Client: I have a nanobody against the ParE-like toxin domain-containing protein, a viral protein, and I want to know what makes a better binder. Residues are numbered sequentially along each chain.
Target sequence: MKKQVQLINGNFMRLHYKPQKKIIEKATKVANDFVSGTVRPRKLSNGLFQVLDISRTERIVIDKEKQIHLMSHEKYNDFVNQR
Starting nanobody: QVQLQESGGGSVQPGGSLTLSCAASGYTFNNLIMGWFRQAPGKENEGVAAILIAFDLTTYADSVKGRFTISRDNAKDTVYLRMNSLKPEDTAIYYCASGFALRLRRSDFRYWGQGTQVTVSS

Modelled complex:
């Protein structure tokens, strides 16, 4: 697998690209808030993914196995539109 | 579960240089966010520099930008703080830490070393 970063409580976030500093700073905070239950993601209409917005283009995606992914706009579109 | 061991502290004259080292164990090094914090007598603990190991992404306190460099050696599971142009106000106990966000906030860092003293004086 590609790169990842440790989160709280034995969780990690998979990094699908090299993020800019502002993005990873916000993304690690938001991901840890999700893990601690203080933020709720939105559900996509297909029921397969939950999403936390980081910027206009970057997203955190939580898949059905509860894995946490940081994605750029292009990676997000490719990921959520596949089977 | 992350264990951190600092080394490299000491005394230098103003304008001098010093490099601190922090060896990490007990977890996969490439998944870590590591940082350096310092505490001077009578002052609050402050963040100095941090690094997301996986991508070599770094951030620095404004007070040390251009003078200090944080870096990593993945073969040795070690992070370094190279400190140049040292000033008396850099005198502090320097702590290596590992945490969960790439920002210089003490509350984001859970695992801490024992500290190493840096003294800048003539």
């Amino acid at each position: 697998m590609k790169k990842q970063v440790q989160l709280i409580n034995g969780n990690f976030m998979r990094l699908h690209y090299k993020p800019q500093k502002k993005i990873i700073e916000k993304a690690t905070k938001v991901a840890n808030d999700f893990v601690s239950g203080t933020v709720r993601p939105r559900k996509l209409s297909n029921g397969l993914f939950q999403v936390l917005d980081i910027s206009r283009t970057e997203r955190i995606v939580i898949d059905k196995e509860k894995q946490i992914h940081l994605m750029s706009h292009e990676k997000y579109n490719d990921f959520v539109n596949q089977r | 579960q992350v264990q951190l061991q600092e080394s490299g502290g000491g005394s230098v004259q103003p304008g001098g240089s010093l490099t601190l080292s922090c060896a990490a164990s007990g977890y996969t090094f490439n998944n870590l966010i590591m940082g350096w914090f310092r505490q001077a007598p009578g002052k609050e603990n402050e963040g100095v520099a941090a690094i997301l190991i996986a991508f070599d992404l770094t951030t620095y306190a404004d007070s040390v930008k251009g003078r200090f460099t944080i870096s990593r050696d993945n073969a040795k599971d070690t992070v370094y703080l190279r400190m140049n142009s040292l000033k008396p106000e850099d005198t502090a106990i320097y702590y290596c830490a590992s945490g969960f966000a790439l920002r210089l906030r003490r509350s984001d860092f859970r695992y801490w070393g024992q500290g190493t003293q840096v003294t800048v004086s003539s």
How does the starting design sit?

Consultant: All three CDRs touch the target. In CDR1, Tyr27 rests on target Gln6, Asn31 pairs backbone to backbone with Gln6, and Ile33 meets Val5. In CDR2, Leu52 covers Val5 and Ile24, Ala54 sits at Lys3, Phe55 spans Lys3, Leu15, Tyr17, Lys18 and Pro19, and Leu57 lies on Lys18 and Pro19. In CDR3, Phe100 covers Gln6, Leu7 and Ile8, while Leu102 meets Ile24 and Arg103 meets Glu25. Structures and effects alike are computed, not measured: each effect I report rests on how a structure prediction model scores the interface.

Client: The first trial is in CDR2, alanine 54 to valine. Would it strengthen how the binder grips the target?

Consultant: Yes, the predicted binding is stronger, so valine 54 joins the working design. Ala54 touches Lys3 and also bonds to it through its backbone. Val54 loses that hydrogen bond but still packs on Lys3, perhaps with more nonpolar surface. Leu52 also loses Ile24 and Leu57 loses Pro19, so the contacts alone don't account for the gain.

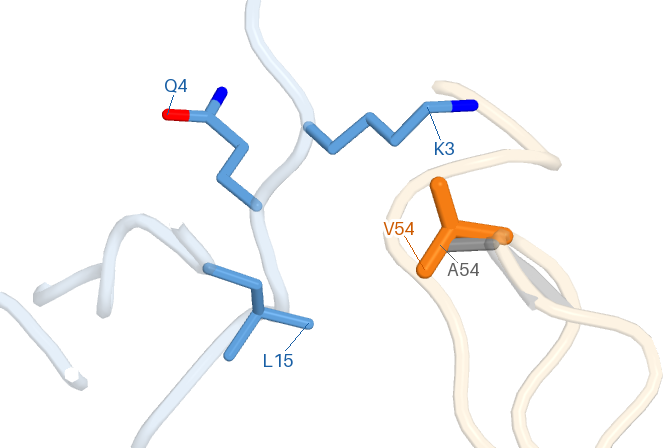
Alanine 54 to valine, with the old side chain in gray, the new one in orange, and target residues Lys3, Gln4 and Leu15 in blue. Here and below, any dashes link polar atoms that lie close in one sampled model; some don't hold up in repeat predictions, and the text doesn't count them.

Client: Next, leucine 57 to alanine, also in CDR2. Which way does binding move?

Consultant: Sharply downward, by prediction, so leucine stays. In the working design Leu57 only grazes target Pro19 and Ile24, and Ala57 has no lasting contact at all. Alanine is probably too small to reach this surface. Leu52 regains Ile24, which evidently doesn't compensate.

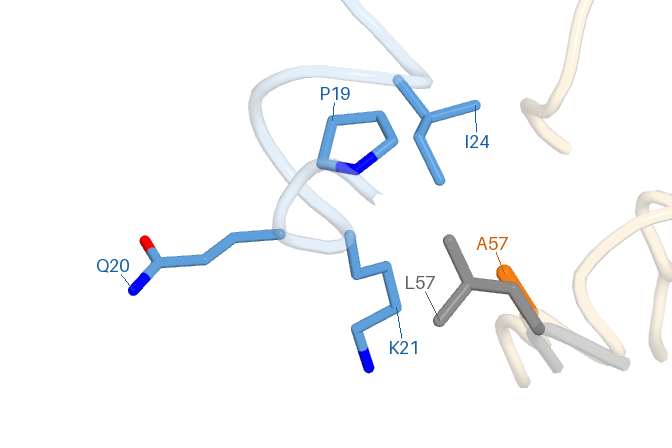
Leucine 57 to alanine, near target residues Pro19, Gln20, Lys21 and Ile24.

Client: In CDR3, does arginine 103 to lysine help or hurt?

Consultant: Neither; the predicted binding is about the same, and arginine stays. Arg103 lies against target Glu25, and Lys103 does too. Both side chains are long and positively charged, which likely explains why Glu25 accepts either.

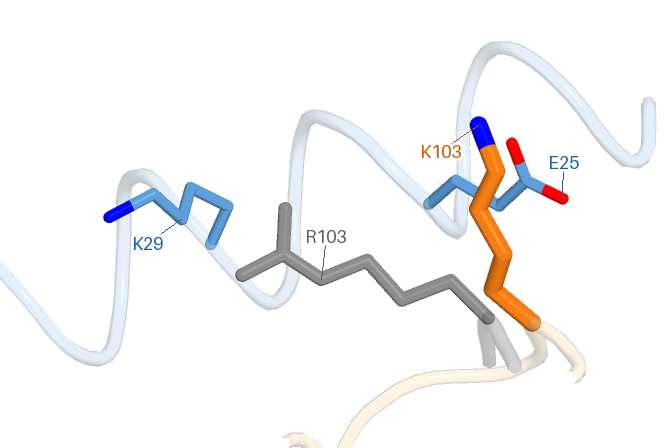
Arginine 103 to lysine, near target residues Glu25 and Lys29.

Client: The fourth trial makes three substitutions: threonine 58 to tyrosine, phenylalanine 100 to alanine and leucine 102 to tyrosine. Would ordering it give me a better binder than I have now?

Consultant: No, a much worse one is expected, and none of the three is kept. Phe100 covers target Gln6, Leu7 and Ile8; Ala100 keeps only its backbone hydrogen bond to Asn32. The other two add contacts: Tyr58 bonds through its backbone to Lys21, and Tyr102 reaches Ile24 and Glu25 and bonds through its backbone to Thr28. Losing the large aromatic at 100 is the likeliest cause, but the trial doesn't isolate it.

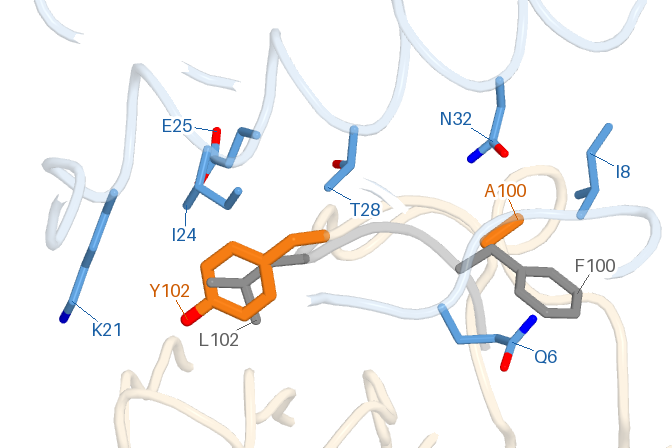
Phenylalanine 100 to alanine and leucine 102 to tyrosine, near target residues Gln6, Ile8, Lys21, Ile24, Glu25, Thr28 and Asn32.

Client: Back to position 57, now leucine to isoleucine. Does this strengthen the grip?

Consultant: Yes, the model predicts better binding, and isoleucine 57 is carried forward. Where Leu57 barely reaches the target, Ile57 packs on Lys18, Pro19, Lys21 and Ile24. The branched side chain seems to suit this patch better. Nearby, Leu102 gains Glu25 and a backbone hydrogen bond to Thr28, while Arg103 shifts from Glu25 to Lys29.

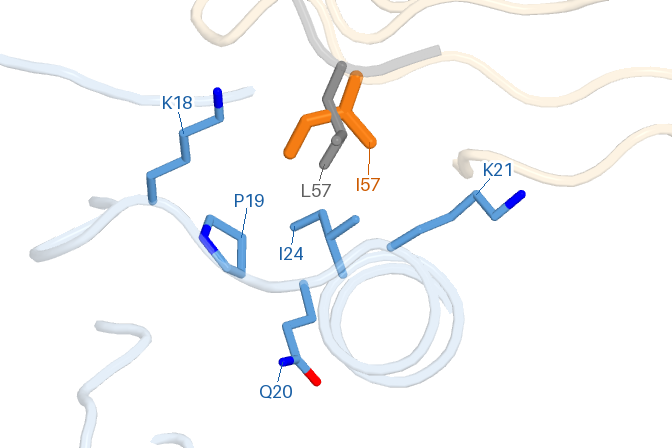
Leucine 57 to isoleucine, near target residues Lys18, Pro19, Gln20, Lys21 and Ile24.

Client: Now a triple: leucine 52 to phenylalanine, phenylalanine 55 to valine and arginine 103 to lysine. Which direction does binding take?

Consultant: Steeply downward in the prediction, so all three are dropped. Leu52 normally covers Val5 and Ile24, Phe55 spans Lys3 to Pro19, and Arg103 lies on Lys29. For the variant, the model can't place the binder reliably, so there are no new contacts to read. Valine offers far less surface than phenylalanine at 55, but the blame can't be divided among the three.

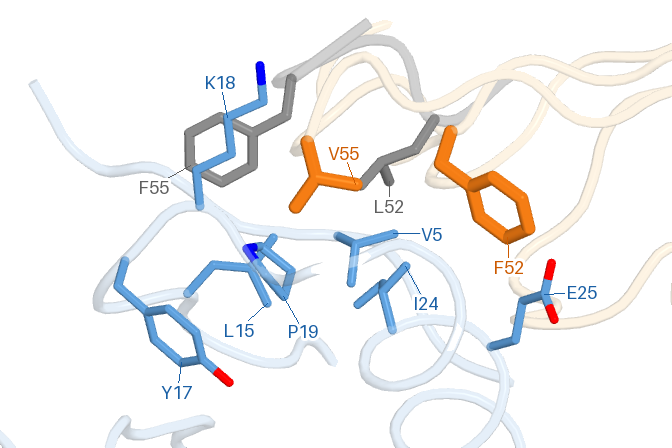
Leucine 52 to phenylalanine and phenylalanine 55 to valine, laid onto the earlier design's pose, near target residues Val5, Leu15, Tyr17, Lys18, Pro19, Ile24 and Glu25.

Client: In CDR1, does leucine 32 to arginine help or hurt?

Consultant: Neither, as far as the model can tell, so leucine remains. Leu32 hardly meets target Gln6, whereas Arg32 forms a hydrogen bond with it. Tyr27, however, loses its own contact with Gln6, and the two changes may cancel out.

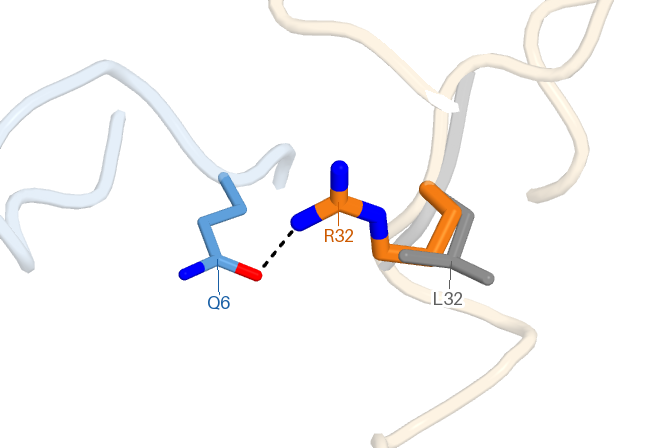
Leucine 32 to arginine, near target residue Gln6.

Client: Would leucine 102 to methionine be a better binder than the working design?

Consultant: No, an equivalent one is predicted, and leucine stays. Met102 keeps the packing on target Glu25 and the backbone hydrogen bond to Thr28, and adds Ile24. Both side chains are nonpolar and similar in size, so a small difference is unsurprising.

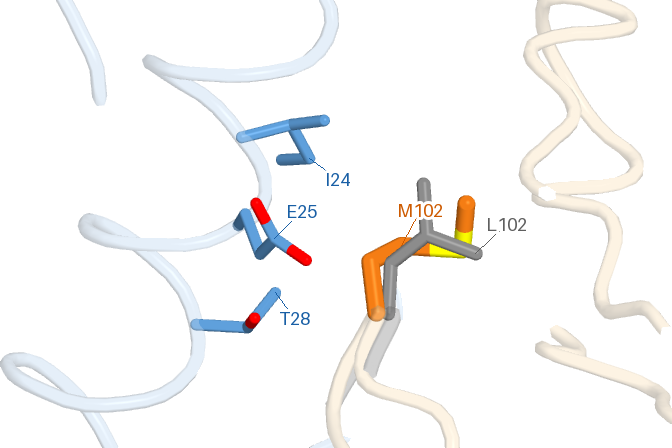
Leucine 102 to methionine, near target residues Ile24, Glu25 and Thr28.

Client: Another triple: asparagine 31 to threonine, phenylalanine 55 to alanine and arginine 103 to glutamine. Would it tighten the binder's hold?

Consultant: No, the predicted grip is far weaker, and the working design is unchanged. Asn31 packs on target Gln4 and Phe12 and pairs with Gln6 through the backbone; Phe55 covers its five residues from Lys3 to Pro19; Arg103 touches Lys29. With all three replaced, the modelled binding pose is no longer trustworthy. Shrinking Phe55 to alanine strips away a large aromatic surface, a plausible cause that this trial can't separate from the others.

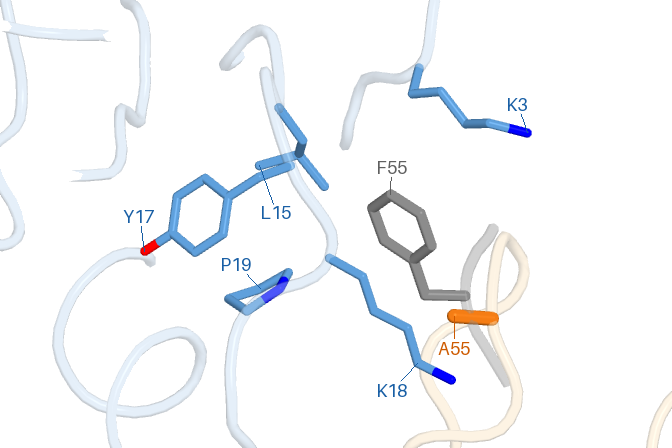
Phenylalanine 55 to alanine, laid onto the earlier design's pose, near target residues Lys3, Leu15, Tyr17, Lys18 and Pro19.

Client: Leucine 102 to tyrosine, this time alone. Up or down?

Consultant: No clear direction; predicted binding holds level and leucine stays. Tyr102 keeps Glu25 and the backbone bond to Thr28, and its larger ring adds Lys21 and Ile24. Thr58 gains a backbone hydrogen bond to Lys21, and Arg103 returns from Lys29 to Glu25. Against that, Ile57 loses Ile24, so the contacts may simply be traded.

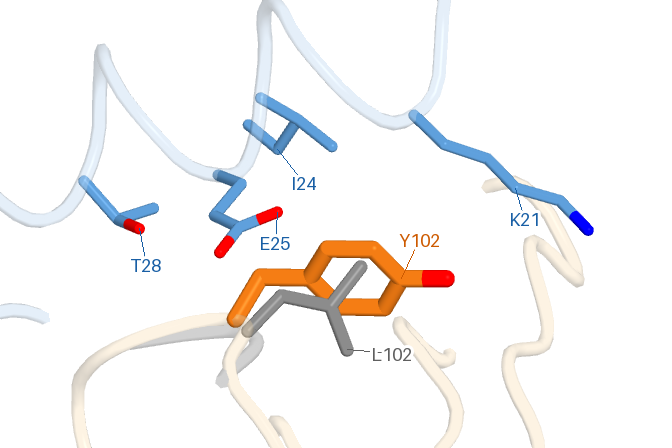
Leucine 102 to tyrosine, near target residues Lys21, Ile24, Glu25 and Thr28.

Client: Do tyrosine 27 to serine, threonine 59 to tyrosine and alanine 101 to leucine, taken together, help or hurt?

Consultant: Neither, in the model's estimate, and none is adopted. Ser27 swaps Tyr27's packing on target Gln6 for a hydrogen bond. Tyr59 packs on Lys21 and bonds to its backbone and to Glu25, where Thr59 only skims both. Leu101 packs on Thr28 and Lys29. Leu102 loses Glu25. The extra contacts bring no predicted gain, and the reason isn't evident.

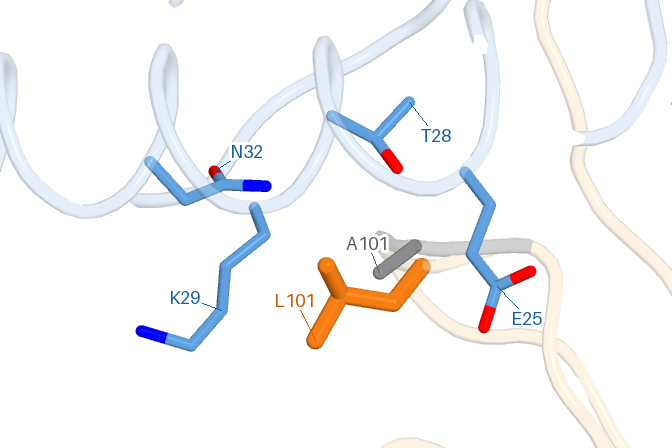
Alanine 101 to leucine, near target residues Glu25, Thr28, Lys29 and Asn32.

Client: The next trial combines leucine 32 to arginine, arginine 103 to serine and arginine 110 to tyrosine. Is that a better binder than I have now?

Consultant: Yes, a better binder is predicted, and all three enter the working design. Arg32 bonds to target Gln6 while Tyr27 loses it, as before. Ser103 has no steady contact, which removes a positive charge from beside Lys29. Tyr110 packs on Ile8, where Arg110 has no lasting partner. Arginine 32 alone made no difference earlier, so the gain probably needs one or both of the others, but which is unresolved.

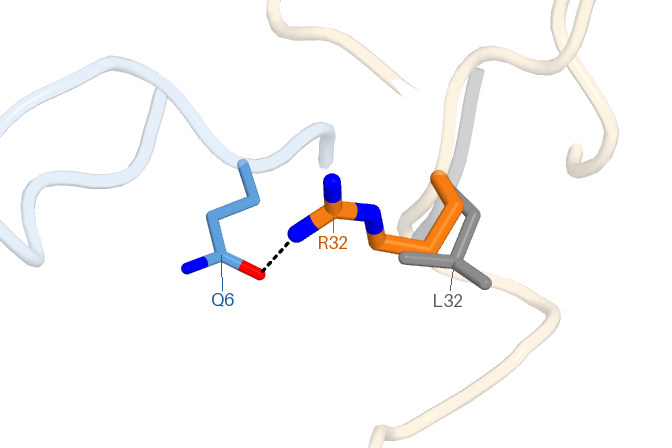
Leucine 32 to arginine, near target residue Gln6.

Client: Phenylalanine 55 to leucine, alone. Does it improve the grip?

Consultant: No, the grip is predicted to be much weaker, so phenylalanine stays. Phe55 lies across Lys3, Leu15, Tyr17, Lys18 and Pro19. With Leu55 the model finds no reliable pose, even though leucine is also nonpolar. That suggests this broad patch needs an aromatic ring's surface.

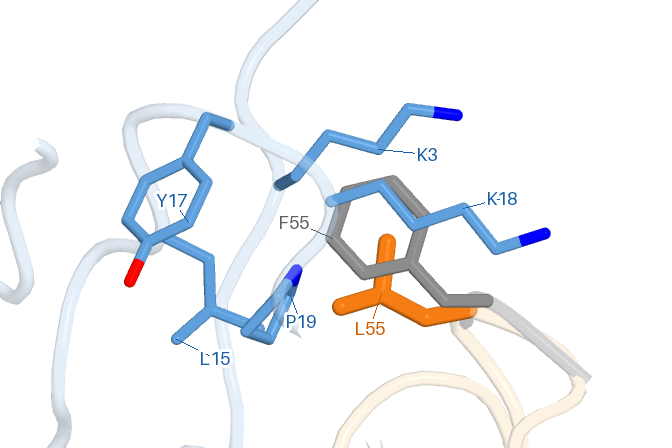
Phenylalanine 55 to leucine, laid onto the earlier design's pose, near target residues Lys3, Leu15, Tyr17, Lys18 and Pro19.

Client: Threonine 59 to alanine: which way does binding go?

Consultant: Neither way, by prediction, and threonine stays. Thr59 has a hydrogen bond to target Glu25; Ala59 can't make one with its side chain and only brushes Lys21 and Glu25. That bond apparently contributes little here.

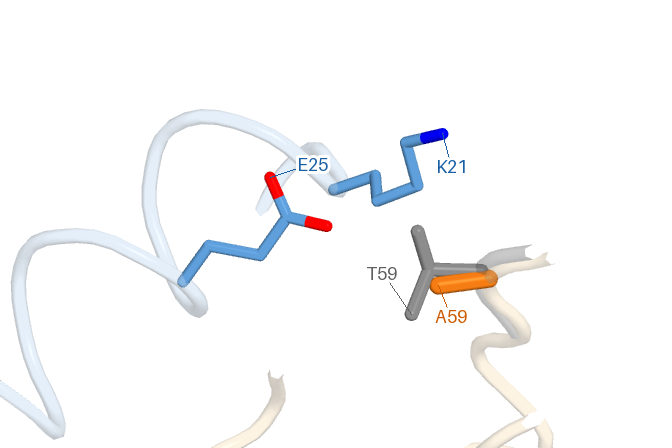
Threonine 59 to alanine, near target residues Lys21 and Glu25.

Client: Does leucine 102 to tryptophan help or hurt?

Consultant: Neither; the model rates it about equal, and leucine stays. Trp102 adds Lys21 and Ile24 to Glu25 and keeps the backbone bond to Thr28. Thr58 gains a backbone bond to Lys21, and Arg105 a salt bridge with Glu25. In exchange, Ile57 loses Ile24, Thr59 its bond to Glu25 and Ala101 its contact with Thr28. The larger ring probably gains contacts at its neighbors' expense.

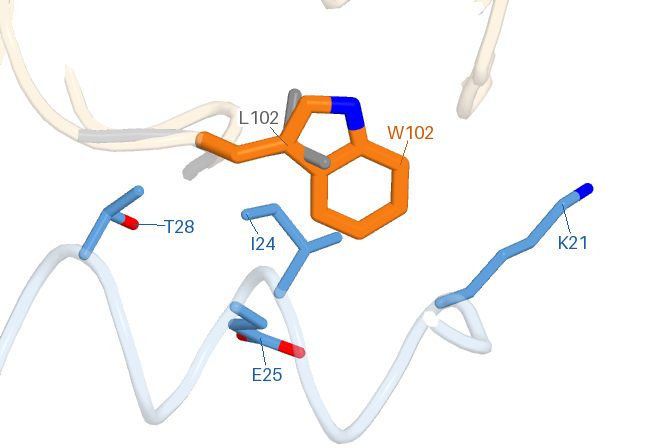
Leucine 102 to tryptophan, near target residues Lys21, Ile24, Glu25 and Thr28.

Client: Would isoleucine 57 back to leucine, in the present working design, give me a better binder?

Consultant: No, a worse one is predicted, so isoleucine stays. Ile57 packs on Lys18, Pro19, Lys21 and Ile24; Leu57 keeps only the first two. As before, the branched side chain appears to fit this patch better.

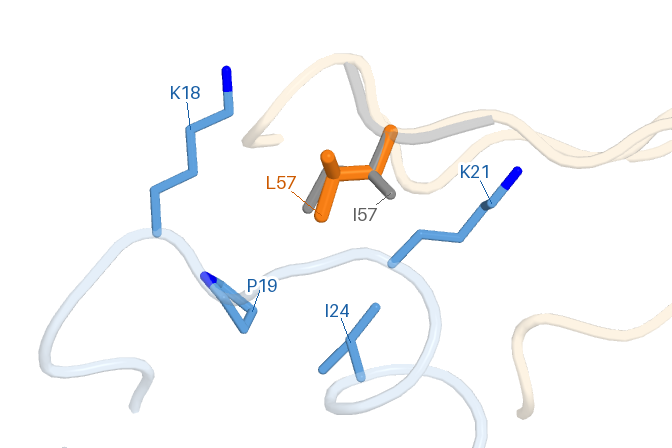
Isoleucine 57 to leucine, near target residues Lys18, Pro19, Lys21 and Ile24.

Client: Three neighbors in CDR3: phenylalanine 100 to leucine, alanine 101 to leucine and leucine 102 to phenylalanine. Do they strengthen binding?

Consultant: No, they weaken it in the prediction, and none is kept. Leu100 retains all of Phe100's contacts, Leu101 adds Lys29 to Thr28, and Phe102 adds Lys21 and Ile24. The losses lie elsewhere: Ile57 leaves Ile24, Thr59 loses Glu25 and Tyr110 leaves Ile8. Those may explain the drop, but no single substitution can be blamed.

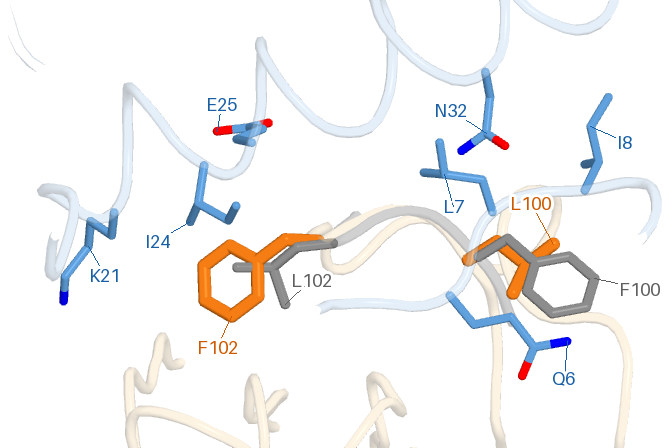
Phenylalanine 100 to leucine and leucine 102 to phenylalanine, near target residues Gln6, Leu7, Ile8, Lys21, Ile24, Glu25 and Asn32.

Client: Then asparagine 31 to valine, leucine 52 to phenylalanine and threonine 58 to methionine. Which direction?

Consultant: Far downward, the model predicts, and the working design stands. Asn31 packs on target Gln4 and Phe12 and pairs with Gln6, Leu52 covers Val5 and Ile24, and Thr58 barely meets Lys21. The variant has no dependable pose. Phenylalanine may be too bulky at 52, but the three changes can't be told apart.

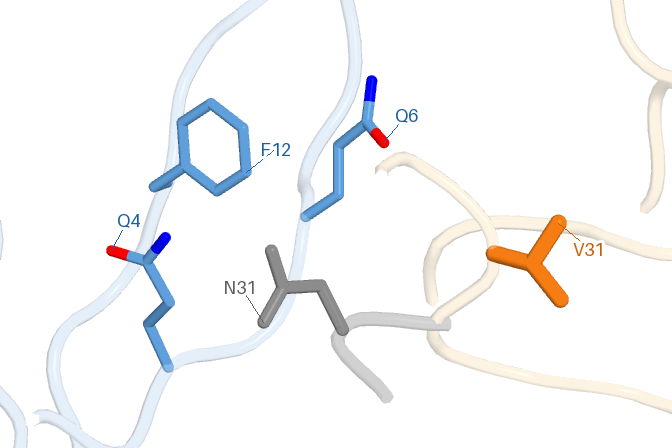
Asparagine 31 to valine, laid onto the earlier design's pose, near target residues Gln4, Gln6 and Phe12.

Client: Leucine 52 to glutamine, alone. Help or hurt?

Consultant: It hurts badly, by prediction, and leucine stays. Leu52 packs on Val5 and Ile24, both nonpolar. Gln52 puts a polar group there, a likely mismatch, and the model can no longer place the binder with confidence.

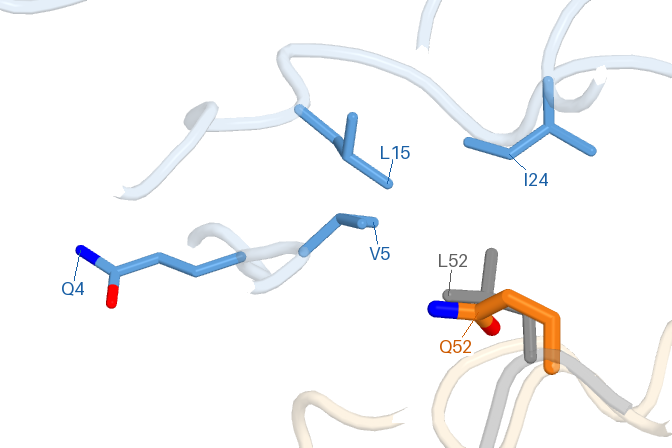
Leucine 52 to glutamine, near target residues Gln4, Val5, Leu15 and Ile24.

Client: Where does that leave the design?

Consultant: The best design carries valine 54, isoleucine 57, arginine 32, serine 103 and tyrosine 110. It is predicted to bind far better than the starting nanobody, with a confidently modelled interface.
Final nanobody: QVQLQESGGGSVQPGGSLTLSCAASGYTFNNRIMGWFRQAPGKENEGVAAILIVFDITTYADSVKGRFTISRDNAKDTVYLRMNSLKPEDTAIYYCASGFALSLRRSDFYYWGQGTQVTVSS

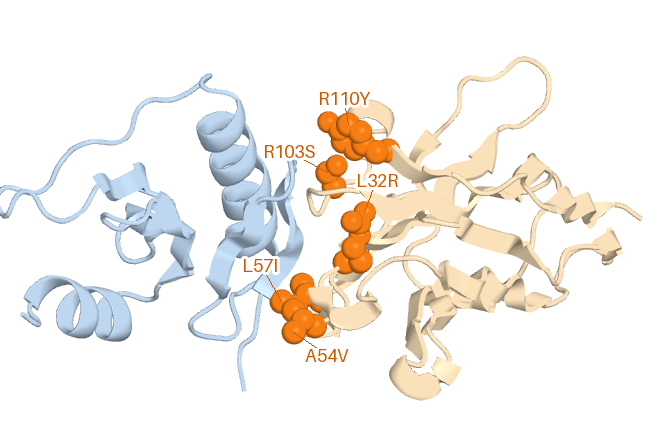
The whole final complex, with the target in pale blue, the binder in pale orange, and the side chains that differ from the start as orange spheres.

Client: So what does this target want from a binder?

Consultant: The predictions favor a nonpolar core in CDR2. Position 55 wants phenylalanine across Lys3, Leu15, Tyr17, Lys18 and Pro19: leucine alone is costly there, and valine and alanine appear only in failing combinations. Position 52 wants leucine against Val5 and Ile24. Avoid glutamine, and be wary of phenylalanine, which fails twice but never alone. Position 57 favors isoleucine over leucine, and alanine is far too small. At 54, valine beats alanine beside Lys3.

In CDR3, keep phenylalanine 100 on Gln6, Leu7 and Ile8; its replacements do poorly, though always in company. Position 102 is forgiving: methionine, tyrosine and tryptophan all match leucine, and the backbone bond to Thr28 persists throughout. Tyrosine 110 on Ile8 and serine 103, away from Lys29, look promising, but their gain arrives jointly with arginine 32, which is neutral alone.

In CDR1, asparagine 31 is best left in place, since threonine and valine appear only in failing trios. Position 59 matters little: losing its bond to Glu25 costs nothing noticeable. Above all, the predictions favor protecting the nonpolar contacts at 52, 55 and 57 before adding polar ones at the edge.